The target was an anti-sigma factor antagonist from the Bacteroidota/Chlorobiota group, or possibly one domain of it: MTQFLKIDNRDYLIITPGYKSIDASVSNEFKEKLINIIDEGNSYILIDLINVRYIDSIGLAGLISILKNTKDNGDIALSNLSETVKTYFRLTRMDRVFKLYNN

The starting binder was a nanobody, numbered here straight along its chain: QVKLEESGGGLVQAGGSLRLSCAASGSTSSIDFLGWFRQAPGKEREFVADINLILDRTYYADSVKGRFTIYRDNYKNTVYLQMNSLKPEDTAVYYCNALNITVIKDYWGQGTQVTVSS

Predicted structure:
């Protein structure tokens, strides 16, 4: 059941969180889950946000922390951002920090 | 904790060139993006160009692509904007901007006036 997507000649492990909001209530849990995935050797991750309607500043800070931790030897890409999350990313320049896809 | 000092603005005829400088000081290790916005009278501040210091990549607004070049001095916390083929539409106050993405905080300079006469 493990799924991958090839991006720029790299296999990205697809993670589809079930949260409707990535916020303070789930941010630490989600960050720990991502760190565990990276520690298992999966440093190229595509997070499919198809179920996520909202991300707050605490959730975003968590994603940025993981990206910065992997930038030399990995990547965090995002897909299927809602219009609300897209607007937030554009206002904060996160659309130029993360690779963004529709898949 | 970050201070930005712009210089290099002025009056130039259309088709001319200017080079803007922005020197960053203070807690500069926390800067992830360093670049330029501009604001014309009666208009909203708009993005011009920046350097993503995480990925070492430059990015340009469509209206300036091919005419403006952004670069930095590797030994200084200084970013430059080389503006060629200037048009009257480029007339604006140009603001240096630094972004710390960890805390999502922007720092702004005081601005430098660029005036392009026809």

The site on the target was mostly helical. It offered hydrophobic side chains in Leu60, Ile64, Leu67, Tyr88, Leu91, Met94 and Val97, small polar ones in Ser57 and Thr92, and positive charges in Lys68, Arg96 and the loop residue Arg93. Every structure and effect here was computed, and none was confirmed by experiment. Each step edited the parent sequence, meaning the best design up to that point, and was judged against it. At the outset, the nanobody could not be placed on the target with confidence.

We began in the binder's CDR3 with Asp106Arg, a charge reversal at a residue with no contacts we could yet trust. Predicted affinity was lower, and the edit was dropped. The variant had no reliable pose either. Added positive charge may have been unwelcome near a site bearing arginines, but no contacts were available to support that idea.

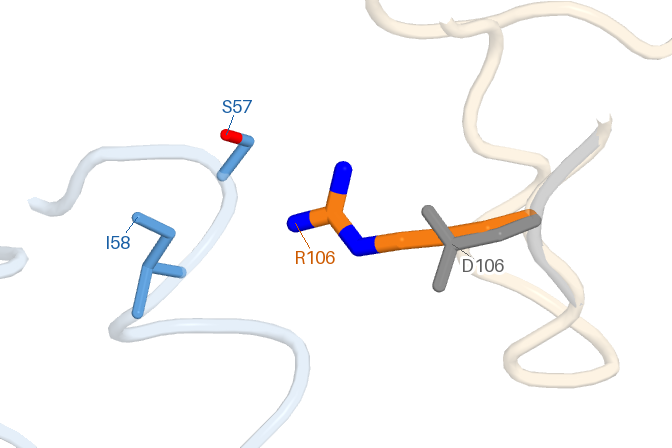
Asp106Arg is shown with the target's Ser57 and Ile58, the old side chain in gray, the new one in orange and target residues in blue. Each close-up shows one of several predicted models, with close polar atoms joined by dashes; some don't hold up in repeat predictions, and the text doesn't count them.

Leu55Val shortened a hydrophobic side chain in CDR2, again with no known partner on the target. The predicted effect was neutral, so Leu55 stayed. The placement remained uncertain, and the comparison said little about what this position needed.

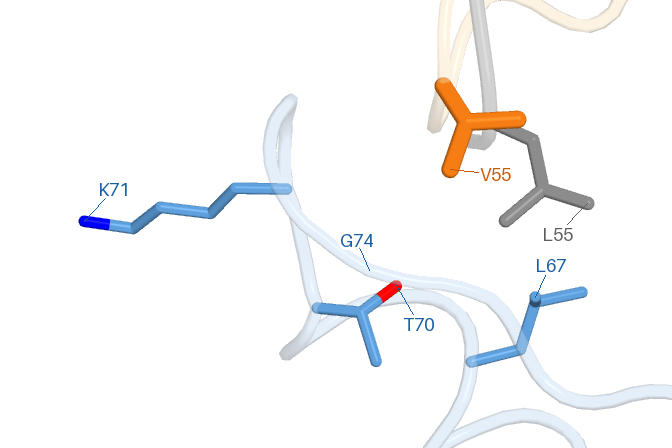
Leu55Val is shown with the target's Leu67, Thr70, Lys71 and Gly74.

In CDR1, Asp32Ser replaced an acid, whose contacts were likewise unknown, with a small neutral side chain. Predicted affinity was much higher, and this became the parent sequence. The nanobody now had a credible pose, yet Ser32 made no consistent contact with the target, so the contacts did not explain the gain. Removing the charge may have acted indirectly, perhaps through the shape of the loop.

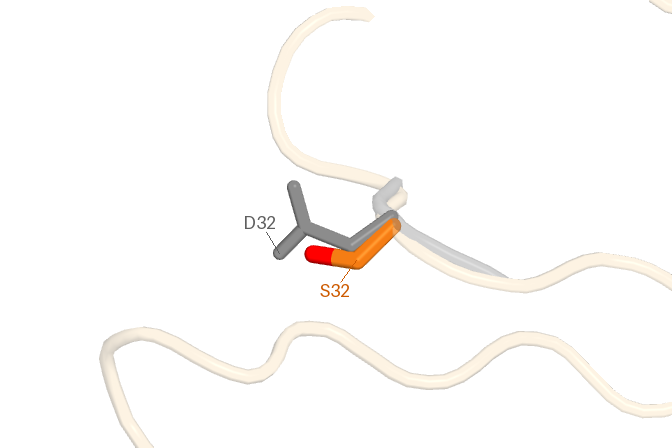
Asp32Ser is shown alone, with no target residue near enough to draw.

With a pose in hand, we could see the binder's Tyr59, in CDR2, lying against the target's Arg96 and Val97. Tyr59Val exchanged its ring for a short, branched side chain. The predicted effect was strongly negative, and the tyrosine was kept. The variant lost its defined pose, plausibly because valine could not match the reach and flat face that a ring presents to an arginine.

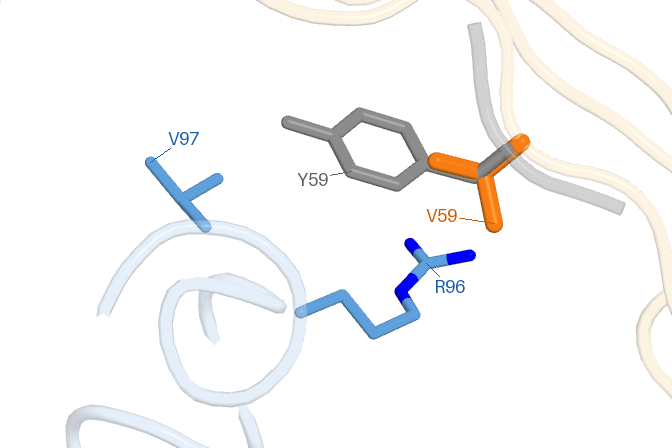
Tyr59Val is shown with the target's Arg96 and Val97.

Ile101Ala trimmed a CDR3 side chain that rested on the target's Thr92. Predicted affinity fell a long way, and the parent sequence stood. With alanine there, the complex no longer had a dependable arrangement. The isoleucine had probably supplied nonpolar bulk against the threonine that a lone methyl group could not replace.

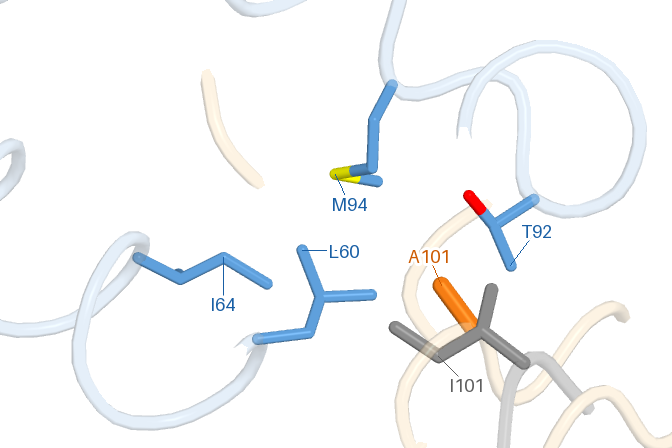
Ile101Ala is shown with the target's Leu60, Ile64, Thr92 and Met94.

Tyr59Ile returned to the ring that covered the target's Arg96 and Val97, offering a side chain one carbon larger than valine. The result was a much lower predicted affinity, and the edit was discarded. Once more the pose became uncertain. Hydrophobic character alone seemed insufficient, which pointed to the tyrosine's size, shape or hydroxyl.

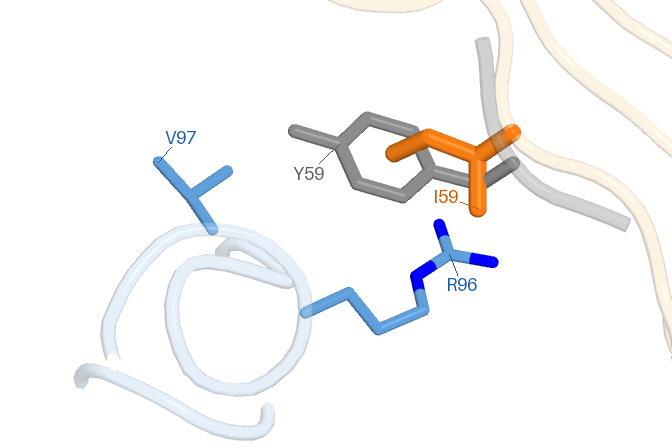
Tyr59Ile is shown with the target's Arg96 and Val97.

Back in CDR3, the binder's Asp106 now formed a salt bridge with the target's Arg93. Asp106Asn removed the charge while preserving the shape. The predicted effect was large and positive, and the parent sequence now carried Asp32Ser/Asp106Asn.

Asn106 still met Arg93, through a hydrogen bond. That swap did not by itself account for the gain. One possibility was that a neutral amide cost less to pull out of water while still satisfying the arginine. A preference for a neutral partner would also fit the earlier result with Asp106Arg.

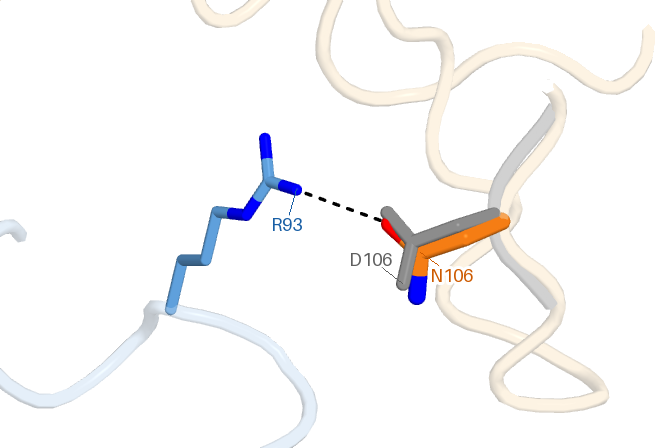
Asp106Asn is shown with the target's Arg93.

On this new background Tyr59Val came up again, with the tyrosine still seated on the target's Arg96 and Val97. Predicted affinity was far lower, so Tyr59 remained. This time the variant could be placed, but Val59 had no lasting contact with the target. That supported the inference that a short aliphatic side chain could not bridge the gap.

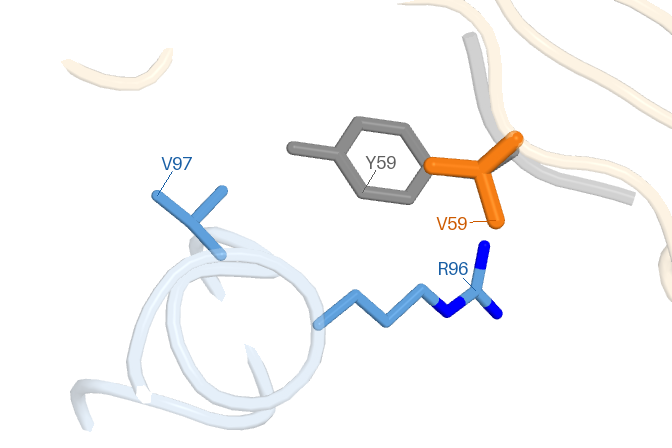
Tyr59Val is shown on the Asn106 background with the target's Arg96 and Val97.

The binder's Ile54, in CDR2, leaned on the target's Ile64, and its backbone made a hydrogen bond to the target's Lys68. Ile54His introduced a polar ring. Predicted affinity was essentially unchanged, and the edit was not carried forward. His54 kept the backbone bond and gave up the packing, suggesting that this side chain's contact with Ile64 contributed little.

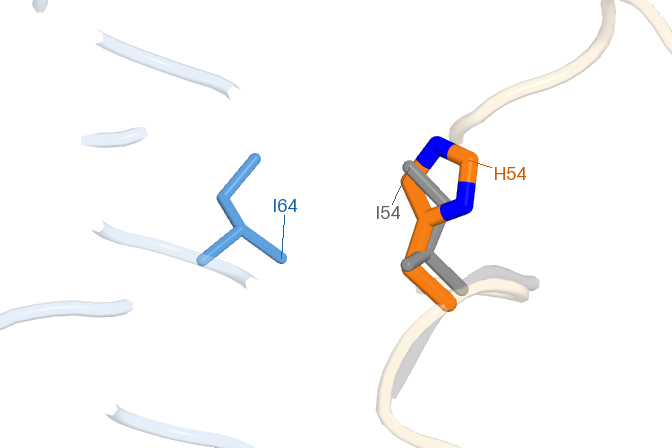
Ile54His is shown with the target's Ile64.

Asp50Trp put a bulky aromatic in place of a CDR2 acid that formed salt bridges with the target's Arg93 and Arg96. The predicted effect was heavily negative, and the aspartate stayed. No trustworthy pose survived. Losing the charge pairing was a likely cause, although crowding by the tryptophan could also have contributed.

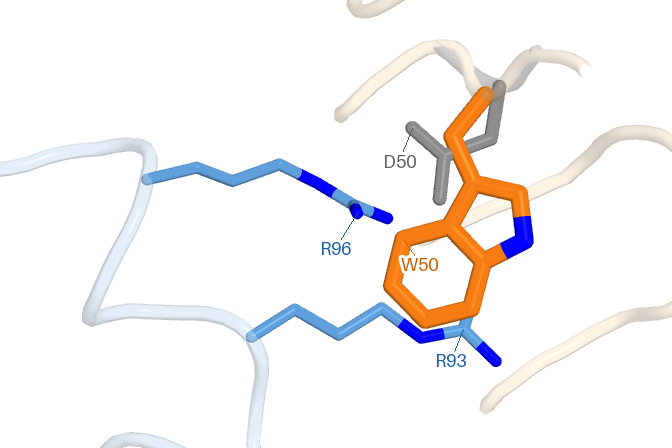
Asp50Trp is shown with the target's Arg93 and Arg96, the variant superposed on the parent's pose.

Ile54Val made a smaller change to the residue that packed on the target's Ile64 and bonded to Lys68 through its backbone. The predicted effect was negligible, leaving the parent sequence as it was. Like histidine, valine retained only the backbone bond. The position appeared tolerant because that bond did not depend on the side chain.

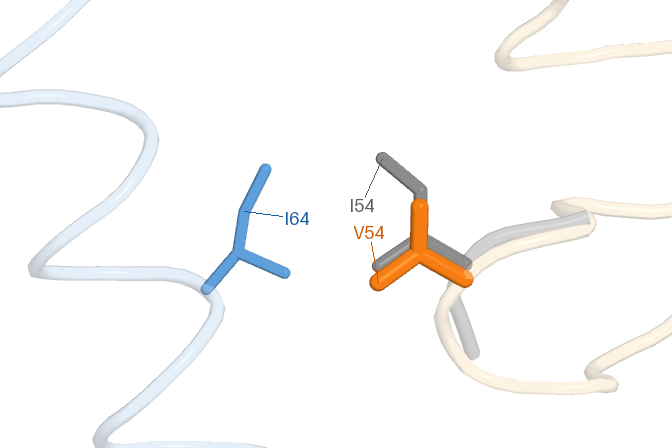
Ile54Val is shown with the target's Ile64.

Asp50Thr replaced the acidic partner of the target's Arg93 and Arg96 with an uncharged residue of similar size. Predicted affinity dropped sharply, and the edit was set aside. The pose was again unresolved. Since bulk was hardly an issue with threonine, the simplest reading of both substitutions was that the arginines needed the negative charge here.

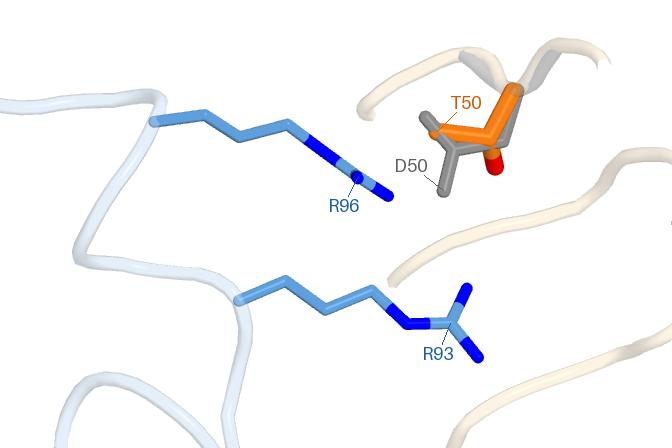
Asp50Thr is shown with the target's Arg93 and Arg96, the variant superposed on the parent's pose.

In CDR3, the binder's Leu99 sat against the target's Thr92 and Arg93. Leu99Asn kept roughly the size but made the side chain polar. It gave a much lower predicted affinity, so the leucine was retained. The variant could not be positioned reliably. Threonine's methyl group and arginine's carbon stem are both nonpolar, and they were probably better covered by leucine than by an amide.

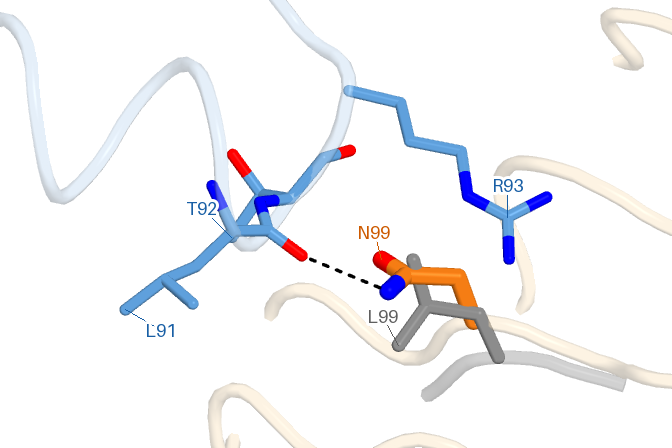
Leu99Asn is shown with the target's Leu91, Thr92 and Arg93.

Further along that loop, Thr102Ala removed a hydroxyl and a methyl from a residue that only grazed the target's Ser57. Predicted affinity held level, and the parent sequence was unchanged. Ala102 brushed the same serine, so neither lost group seemed to have been doing much at the interface.

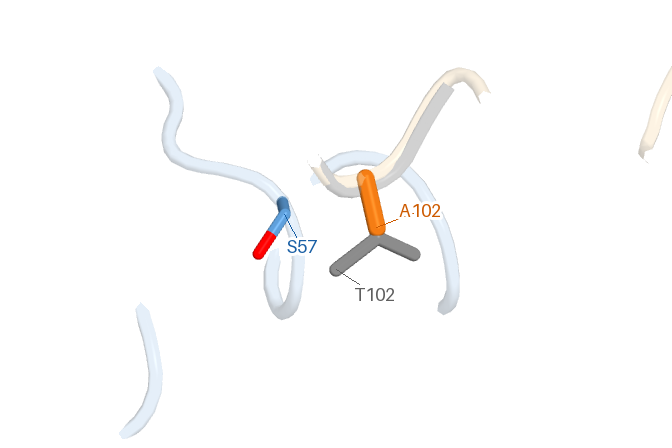
Thr102Ala is shown with the target's Ser57.

The binder's Arg57, in CDR2, made glancing contact with the target's Leu67 and Val97. Arg57Leu traded its charge for a hydrophobic side chain. There was no appreciable predicted effect, and the arginine stayed. Leu57 found no stable partner, and the binder's Tyr59 lost its packing on Val97. Position 57 therefore looked peripheral, and Tyr59 may have owed more of its value to the target's Arg96.

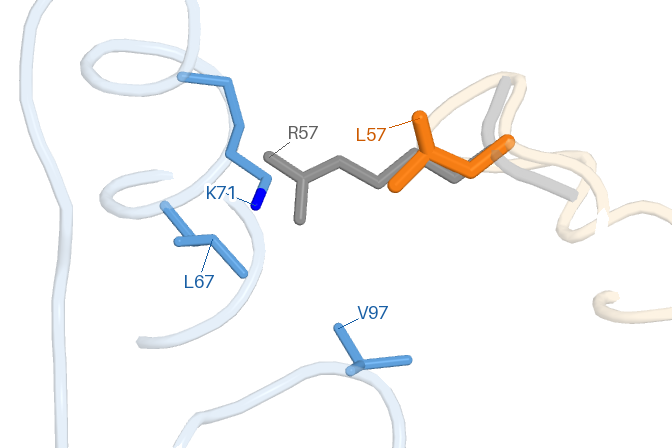
Arg57Leu is shown with the target's Leu67, Lys71 and Val97.

Also in CDR2, the binder's Asn52 only just reached the target's Met94 and Val97. Asn52Phe replaced its amide with an aromatic ring. Predicted affinity rose greatly, and the edit joined the parent sequence.

Phe52 packed against the target's Ile64, Met94 and Val97, probably filling a hydrophobic patch that the smaller, polar asparagine had left poorly covered. The binder's Ile54 lost its contact with Ile64, which the earlier edits at position 54 had already suggested was dispensable.

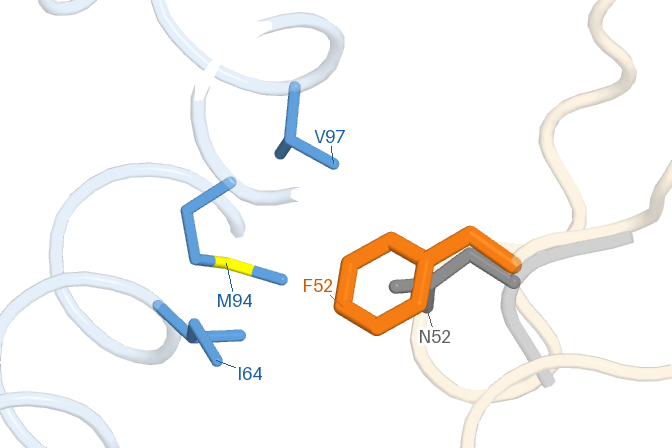
Asn52Phe is shown with the target's Ile64, Met94 and Val97.

Thr102Ser took just the methyl group from the CDR3 residue that skimmed the target's Ser57. Predicted affinity was about the same, and the threonine was kept. Ser102 made the same faint contact. As with alanine, this edge of the interface seemed indifferent to the choice of small side chain.

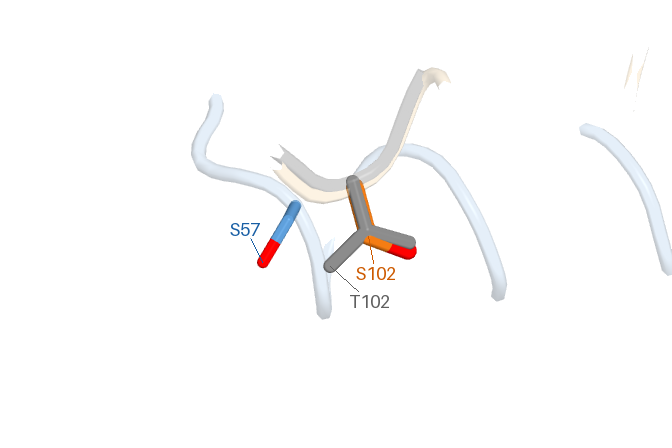
Thr102Ser is shown with the target's Ser57.

The best design overall carried Asp32Ser/Asn52Phe/Asp106Asn, with a confidently modelled interface and a predicted affinity far higher than at the start. Its sequence was: QVKLEESGGGLVQAGGSLRLSCAASGSTSSISFLGWFRQAPGKEREFVADIFLILDRTYYADSVKGRFTIYRDNYKNTVYLQMNSLKPEDTAVYYCNALNITVIKNYWGQGTQVTVSS

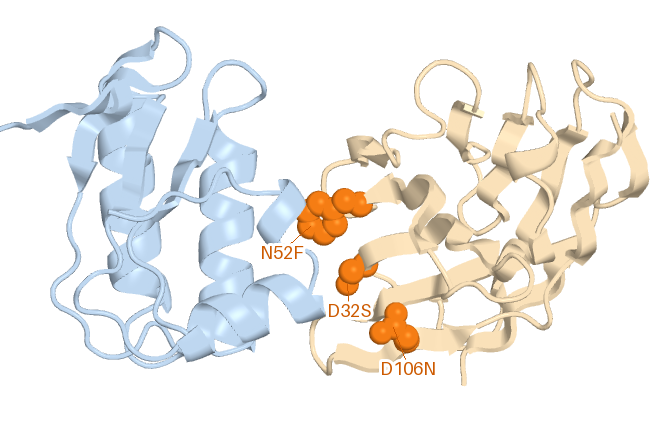
The final complex is shown with the target in pale blue, the binder in pale orange and the side chains that differ from the start as orange spheres.

So what did this target want? Around its Arg93 and Arg96, the predictions favored an acid at binder position 50 to pair with both, a neutral amide at 106 to hydrogen bond with Arg93, and tyrosine at 59 to lie on Arg96. They favored substantial nonpolar side chains at binder positions 99 and 101 against the target's Thr92, and phenylalanine at 52 on the patch formed by its Ile64, Met94 and Val97. Serine was preferred to aspartate at binder position 32, for reasons the contacts left open.

Other binder residues completed the modelled interface without being tested in that pose. Phe33 lay on the target's Arg93, Met94 and Val97, and the framework residues Phe37 and Phe47 met Arg93 and Arg96, respectively. The binder's Asn97 hydrogen bonded to Arg93, its Leu55 packed on Leu67 and Lys68, and its Ile104 covered Tyr88, Leu91 and Thr92.

Binder positions 54, 57 and 102 tolerated the substitutions tried, with no predicted gain. What the predictions argued against was removing the charge at 50, placing either charge at 106, swapping the ring at 59 for a branched aliphatic, making 99 polar or shrinking 101.